The target was Biogenesis of lysosome-related organelles complex 1 subunit 5, from Flavobacteriaceae.

Target sequence: MEEVATNHIGLEAFHRESRKWISQLDFTADEITFFNHLLHSYVFEPDTPGLFQTLQKHQREIDLTRTKCVEMKRALLEHENQLSGLMEISSKTLDKAYQQHHLQFKEQMEECMRSFQKLKAEIFAYGQQILKKRHRRG

Starting minibinder: SMEEIRQLFKQYVEAYKKGEQNSPEAREVLKKINEILKGMDDEDDLEEVLKLALELLKVTEEQEEKAAQ

All structures and binding effects described here were predicted by computation, and none was measured in a laboratory.

## Round 1: Gln21Phe, Lys38His

The Gln21Phe and Lys38His variant was evaluated against the starting design, the first template; the predicted verdict was detrimental. In the binder's first loop, Phe21 lay against the target's Phe27 just as glutamine had, gaining no new partner. On helix 2, His38 hardly reached the target's His37, where the longer lysine had packed, which may have contributed.

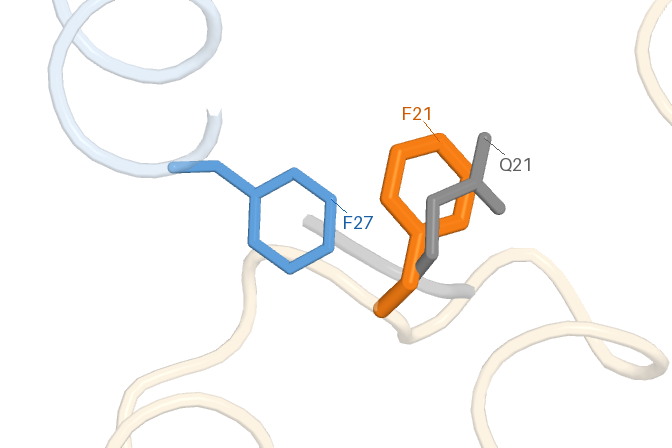
Gln21Phe beside the target's Phe27, with the old side chain in gray, the new one in orange and target residues in blue. Here and below, any dashes link polar atoms that lie close in one sampled model; the text goes by what most predictions agree on, which may be fewer bonds.

## Round 2: Asn22Tyr, Glu47Gln

Introduced together, Asn22Tyr and Glu47Gln gave a compromised predicted affinity. Tyr22 extended the loop's packing from the target's Phe27 to Gln24. On helix 3, however, neutral Gln47 gave up the salt bridge to the target's Arg134, and the binder's Tyr16 lost its hydrogen bonds. The extra packing apparently did not cover those losses.

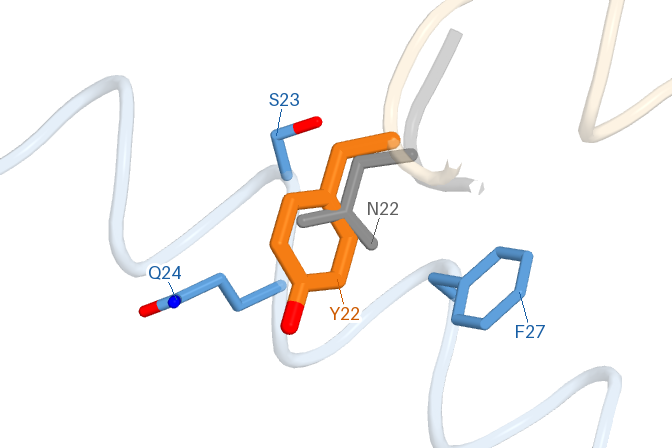
Asn22Tyr with the target's Ser23, Gln24 and Phe27.

## Round 3: Asn22Gln, Leu57Ile

Here is what Asn22Gln and Leu57Ile did: they raised predicted affinity, and both entered the template. One carbon longer than asparagine, Gln22 stayed on the target's Phe27 while reaching Gln24 and hydrogen bonding to Ser23. On helix 3, Ile57 kept leucine's contacts with the target's Phe35, Lys120 and Phe124. The loop showed the clearer change, but either substitution could have been responsible.

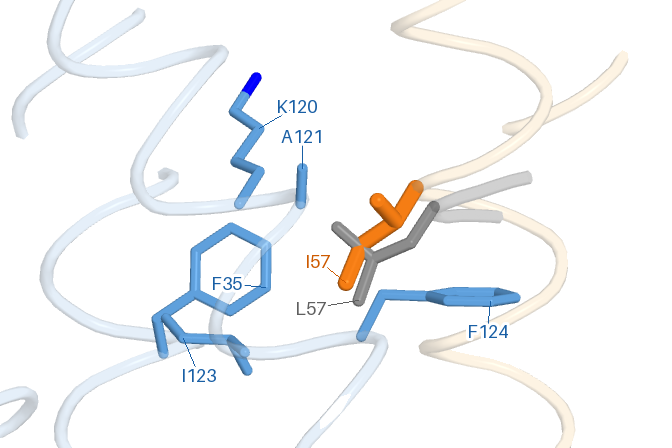
Leu57Ile among the target's Phe35, Lys120, Ala121, Ile123 and Phe124.

## Round 4: Leu46Val, Leu54Ala

Leu46Val with Leu54Ala seemed to diminish predicted affinity sharply. Val46 still met the target's Val43. Leu54, in the middle of helix 3, had covered the target's Phe124, Gly127 and Gln128, whereas alanine only grazed Gln128. Glycine leaves room on a helix surface for a partner's side chain, and a methyl group was probably too small to fill it.

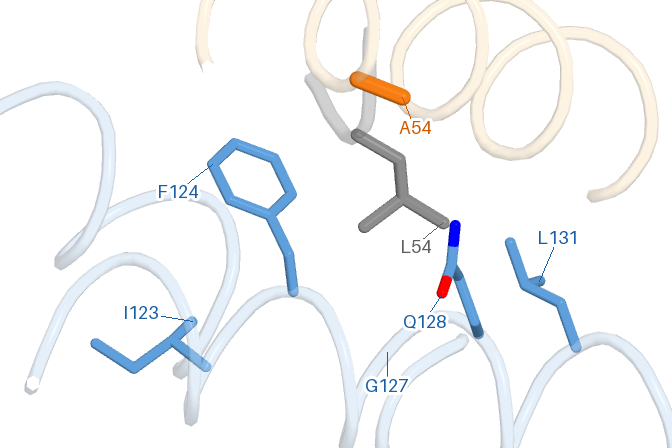
Leu54Ala facing the target's Phe124, Gly127, Gln128 and Leu131.

## Round 5: Lys31Met, Lys51Met

When Lys31Met and Lys51Met were applied, predicted binding went down steeply. On helix 2, Met31 lost lysine's glancing contact with the target's Asp30, while on helix 3 Met51 packed on the target's Leu131 as before. These small changes did not explain so large a drop, though removing a positive charge near Asp30 may have mattered.

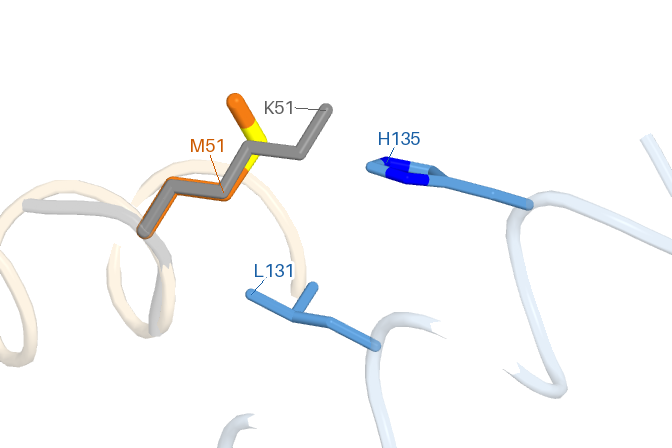
Lys51Met near the target's Leu131 and His135.

## Round 6: Lys31Arg, Glu61Leu

For the Lys31Arg and Glu61Leu variant, the computed verdict was beneficial, and it became the template. Glu61, late in helix 3, had only brushed the target's Gln117 and Ala121; leucine packed against both and against Lys120. A nonpolar side chain plausibly suited the alanine and the carbon stems of its neighbours. Arg31 retained the positive charge but had no stable target contact in this model.

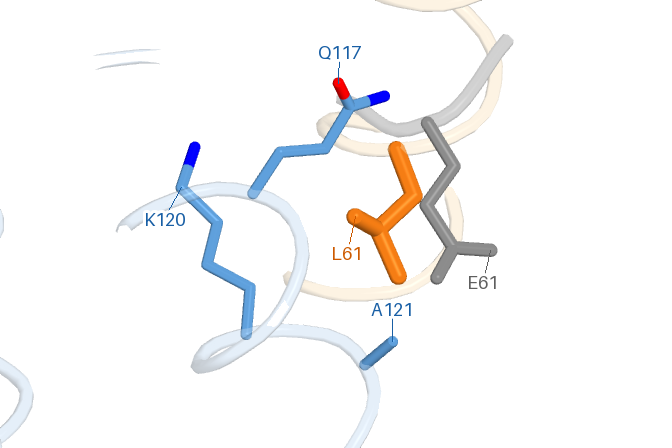
Glu61Leu against the target's Gln117, Lys120 and Ala121.

## Round 7: Tyr16Met, Gln21Glu, Gln22Asn, Leu56Tyr

Together, Tyr16Met, Gln21Glu, Gln22Asn and Leu56Tyr left predicted affinity badly compromised. On helix 1, Met16 lost tyrosine's contacts with the target's Phe27 and Glu31, and Asn22 dropped the loop's hydrogen bonds. Glu21 stayed on Phe27 but added negative charge near an acidic stretch of the target. On helix 3, Tyr56 traded packing on the target's Phe34 for a hydrogen bond to Glu31. No single cause could be separated out.

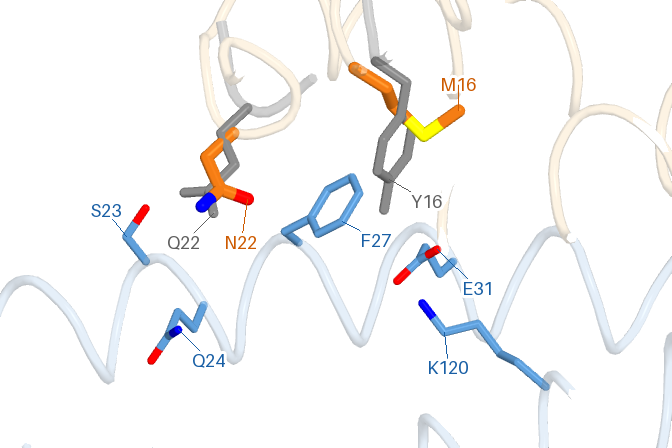
Gln22Asn and Tyr16Met with the target's Ser23, Gln24, Phe27, Glu31 and Lys120.

## Round 8: Gln22Ile, Glu64Trp

The effect of Gln22Ile and Glu64Trp was to lower predicted affinity. Ile22 still touched the target's Phe27, but its side chain could not hydrogen bond to Ser23 or Gln24. Near the end of helix 3, Trp64 packed on the target's Gln117 and removed a likely repulsion with Glu31, at the price of the salt bridge to Lys120. Both sites appeared to prefer their polar interactions.

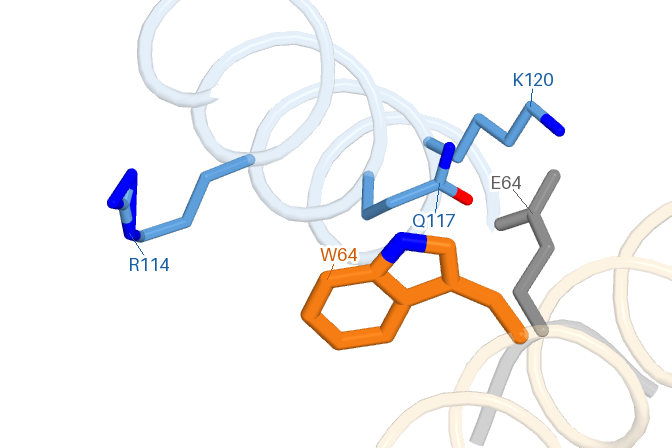
Glu64Trp near the target's Arg114, Gln117 and Lys120.

## Round 9: Ile33Arg, Leu54Ile

Ile33Arg with Leu54Ile appeared to cut modelled affinity severely. Ile54 kept all of leucine's partners, though branching nearer the backbone may have altered the fit. On helix 2, Arg33 still touched the target's Phe34, but the binder's Leu30 and Asn34 both came off that ring. A charge may have been poorly tolerated in this hydrophobic cluster.

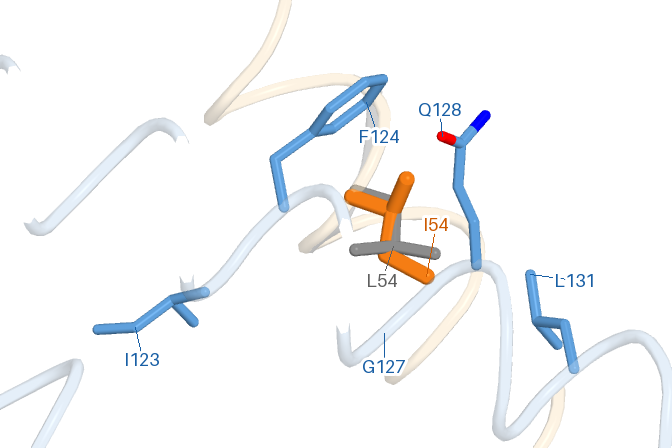
Leu54Ile facing the target's Phe124, Gly127, Gln128 and Leu131.

## Round 10: Leu30Phe, Leu61Gln

With Leu30Phe and Leu61Gln in place, expected binding fell a long way. On helix 2, Phe30 added the target's Glu31 to leucine's contacts with Asp30 and Phe34, but the binder's Leu56 lost Phe34, perhaps through crowding. Gln61 held only the target's Ala121, letting go of Gln117 and Lys120, consistent with a preference for leucine there.

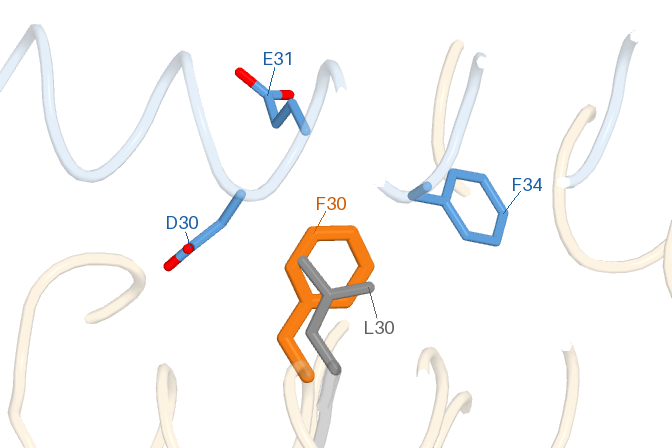
Leu30Phe against the target's Asp30, Glu31 and Phe34.

## Round 11: Gln21His, Gly39Asn, Leu46Gln, Leu50Ala

The variant carrying Gln21His, Gly39Asn, Leu46Gln and Leu50Ala was judged beneficial by prediction, and all four were carried forward. His21 stayed on the target's Phe27, and Asn39 remained outside the interface. Early in helix 3, Gln46 largely withdrew from the target's Ser41 and Tyr42, while Ala50 kept Val43 and Leu131 but lost Phe44 and Ile130.

Further along, the binder's Ile57, Thr60 and Leu61 gained the target's Phe34, Lys120 and Phe124, respectively. Less bulk at one end may have let the helix settle better, even though helix 1 lost contacts.

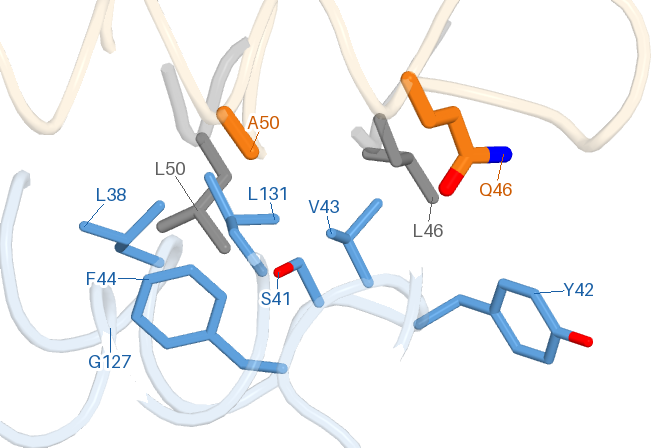
Leu50Ala and Leu46Gln near the target's Ser41, Tyr42, Val43, Phe44 and Leu131.

## Round 12: Tyr16Val, Gln22Arg

Placed in the new template, Tyr16Val and Gln22Arg roughly conserved predicted affinity and were not kept. The binder's Tyr16 had become marginal to the interface, so valine's lack of contact probably cost little. Arg22 remained on the target's Phe27 without the hydrogen bond to Gln24, suggesting that this bond was dispensable.

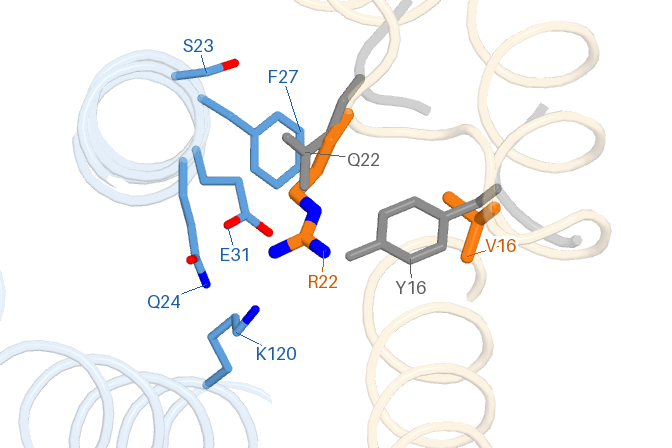
Gln22Arg and Tyr16Val with the target's Ser23, Gln24, Phe27, Glu31 and Lys120.

## Round 13: Gln46Glu, Leu56Gln

As for Gln46Glu and Leu56Gln, they kept predicted affinity about unchanged, and the template stood. Glu46 skimmed the target's Tyr42 and Val43 as glutamine had. Gln56 preserved leucine's packing on the target's Phe34, so a polar side chain of similar size seemed acceptable there.

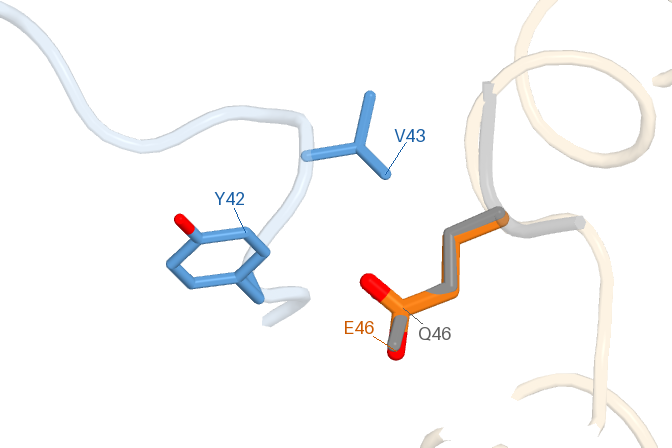
Gln46Glu beside the target's Tyr42 and Val43.

## Round 14: Arg27His, Arg31His, Leu37Met, Gln46Asp

Arg27His, Arg31His, Leu37Met and Gln46Asp seemed collectively to diminish predicted affinity. In this template, both helix 2 arginines formed salt bridges with the target's Asp30. His27 offered a hydrogen bond instead, and His31 had no lasting contact. Met37 gained the target's Leu38, while Asp46 stayed peripheral. Replacing the arginines with mostly neutral histidines was the likeliest cost.

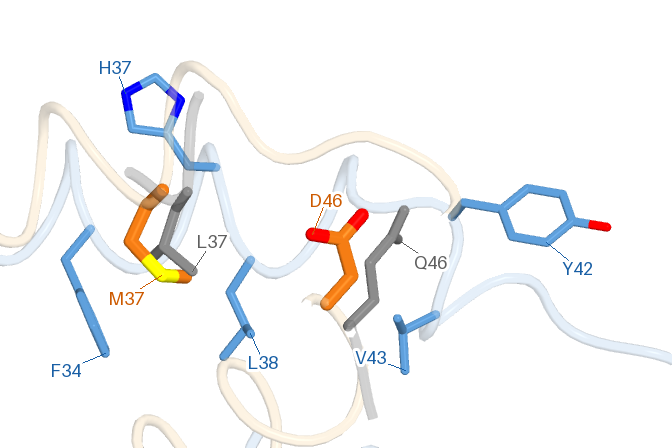
Leu37Met and Gln46Asp with the target's Phe34, His37, Leu38, Tyr42 and Val43.

## Round 15: Arg31Lys, Gln46Ala

Once Arg31Lys and Gln46Ala were applied, computed binding stayed essentially flat, so neither was retained. Lys31 maintained the salt bridge to the target's Asp30, suggesting that either positive residue would serve. Ala46 packed on the target's Tyr42, which glutamine had only grazed, with no evident net benefit.

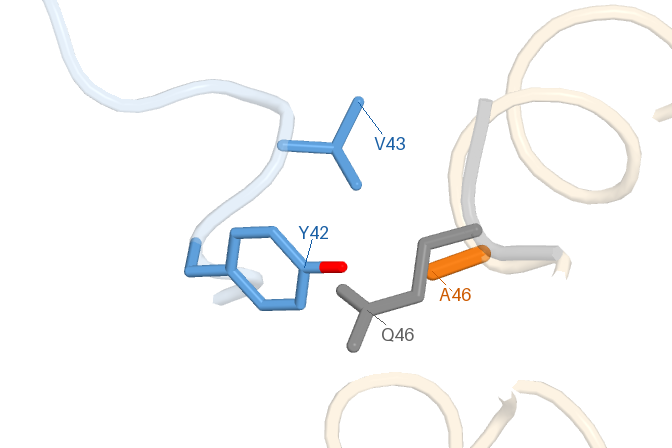
Gln46Ala beside the target's Tyr42 and Val43.

## Round 16: His21Phe, Glu47Ala

Assessed as a pair, His21Phe and Glu47Ala were predicted to be detrimental. Phe21 again found only the target's Phe27. Ala47 lost a faint contact with the target's His135, and the binder's Thr60 came off the target's Lys120. The contacts offered no clear explanation, although both variants containing Phe21 had now fared worse.

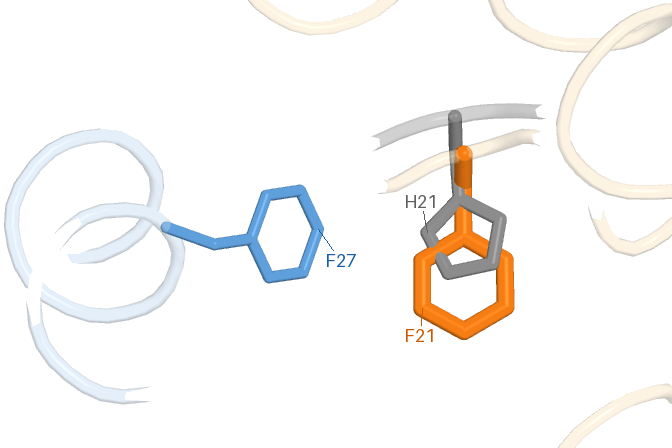
His21Phe beside the target's Phe27.

## Round 17: Ala50Val, Ala53Asn, Leu54Pro, Leu61Phe

Introduced into helix 3, Ala50Val, Ala53Asn, Leu54Pro and Leu61Phe gave a heavily compromised predicted affinity. Val50 reached the target's Phe44, and Asn53 swapped the target's Leu38 for Phe124. Pro54 kept only Phe124 of leucine's partners, and proline also tends to distort helices. Phe61 left the target's Lys120, Ala121 and Phe124 for Gln117. The helix had probably lost its close fit.

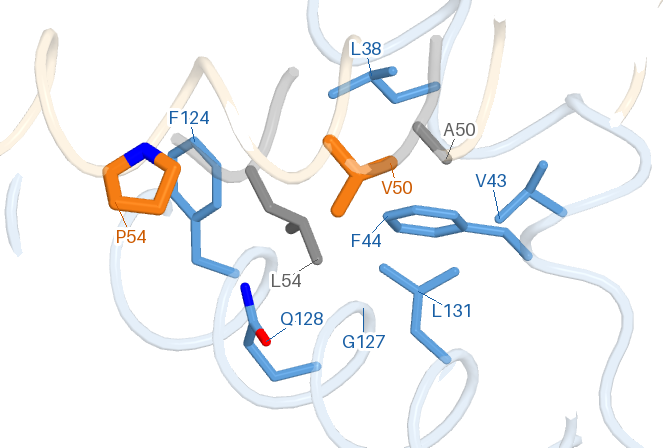
Ala50Val and Leu54Pro facing the target's Val43, Phe44, Phe124, Gly127, Gln128 and Leu131.

## Round 18: Tyr12Trp, Lys38Arg

What Tyr12Trp and Lys38Arg did was lower the expected affinity. On helix 1, Trp12 packed on the target's Phe27, which tyrosine had scarcely reached, and Arg38 stayed on the target's His37. The only contact lost was between the binder's Thr60 and the target's Lys120. That had also disappeared harmlessly in round 12, so the decline remained unexplained.

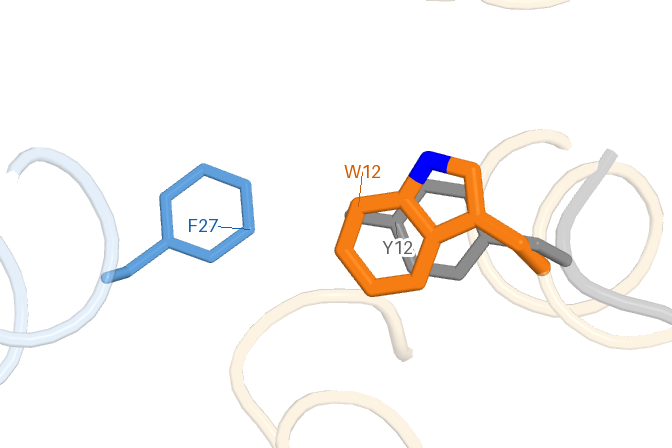
Tyr12Trp beside the target's Phe27.

## Round 19: His21Gln, Gln22Asn

His21Gln with Gln22Asn seemed to leave predicted affinity intact, and the template was unchanged. Both restored starting residues and both packed on the target's Phe27, with Asn22 hydrogen bonding to Ser23 in place of Gln24. The loop appeared to accept several polar combinations.

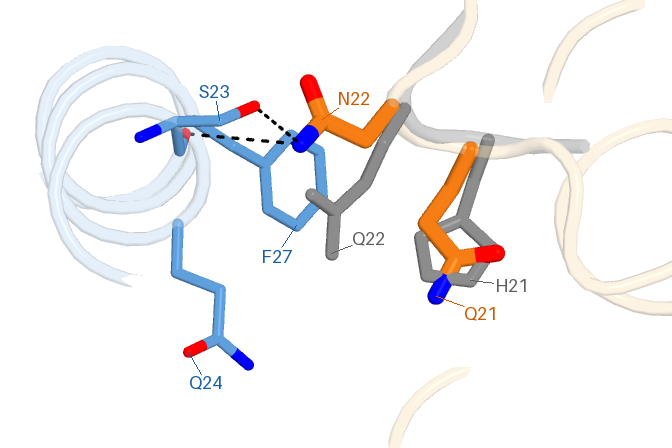
Gln22Asn and His21Gln with the target's Ser23, Gln24 and Phe27.

## The final design

The best design was the round 11 template, carrying Gln21His, Asn22Gln, Lys31Arg, Gly39Asn, Leu46Gln, Leu50Ala, Leu57Ile and Glu61Leu. It was predicted to bind far better than the starting design, with a confidently modelled interface.

Final sequence: SMEEIRQLFKQYVEAYKKGEHQSPEAREVLRKINEILKNMDDEDDQEEVAKLALELIKVTLEQEEKAAQ

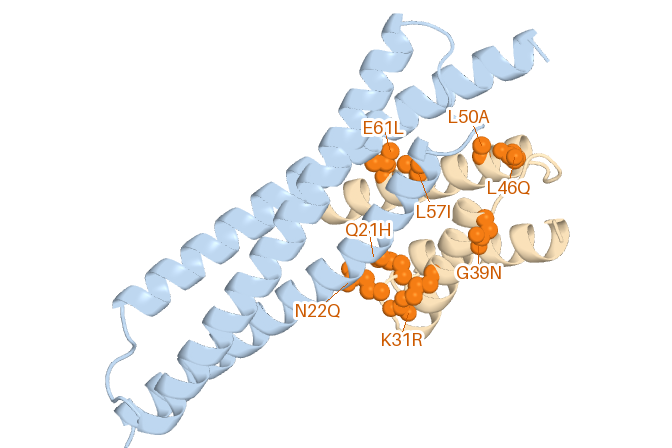
The whole final complex, with the target in pale blue, the binder in pale orange and side chains that differ from the start as orange spheres.

## What the target wanted

The predictions favored a mainly aliphatic core on binder helices 2 and 3. Leu30, Ile33, Leu37, Ala53, Leu56 and Ile57 surrounded the target's Phe34, while Leu54, Ile57 and Leu61 covered its helix from Lys120 to Leu131. Every variant that replaced Leu54 or Leu61 fared far worse, although each also carried other substitutions. Alanine sufficed at binder position 50, and position 46 was permissive.

Around that core, the models favored positive residues at binder positions 27 and 31 for the target's Asp30, Lys38 against the target's His37, and Glu64 for the target's Lys120. Polar residues that could also lie against the target's Phe27 suited binder positions 21 and 22.

The changes to avoid, on these mostly combined substitutions, were large hydrophobic residues in that loop, a charge at binder position 33, proline in helix 3, and loss of the positive charges facing the target's Asp30. No variant that introduced phenylalanine, tyrosine or tryptophan improved predicted binding, even when the ring made new contacts.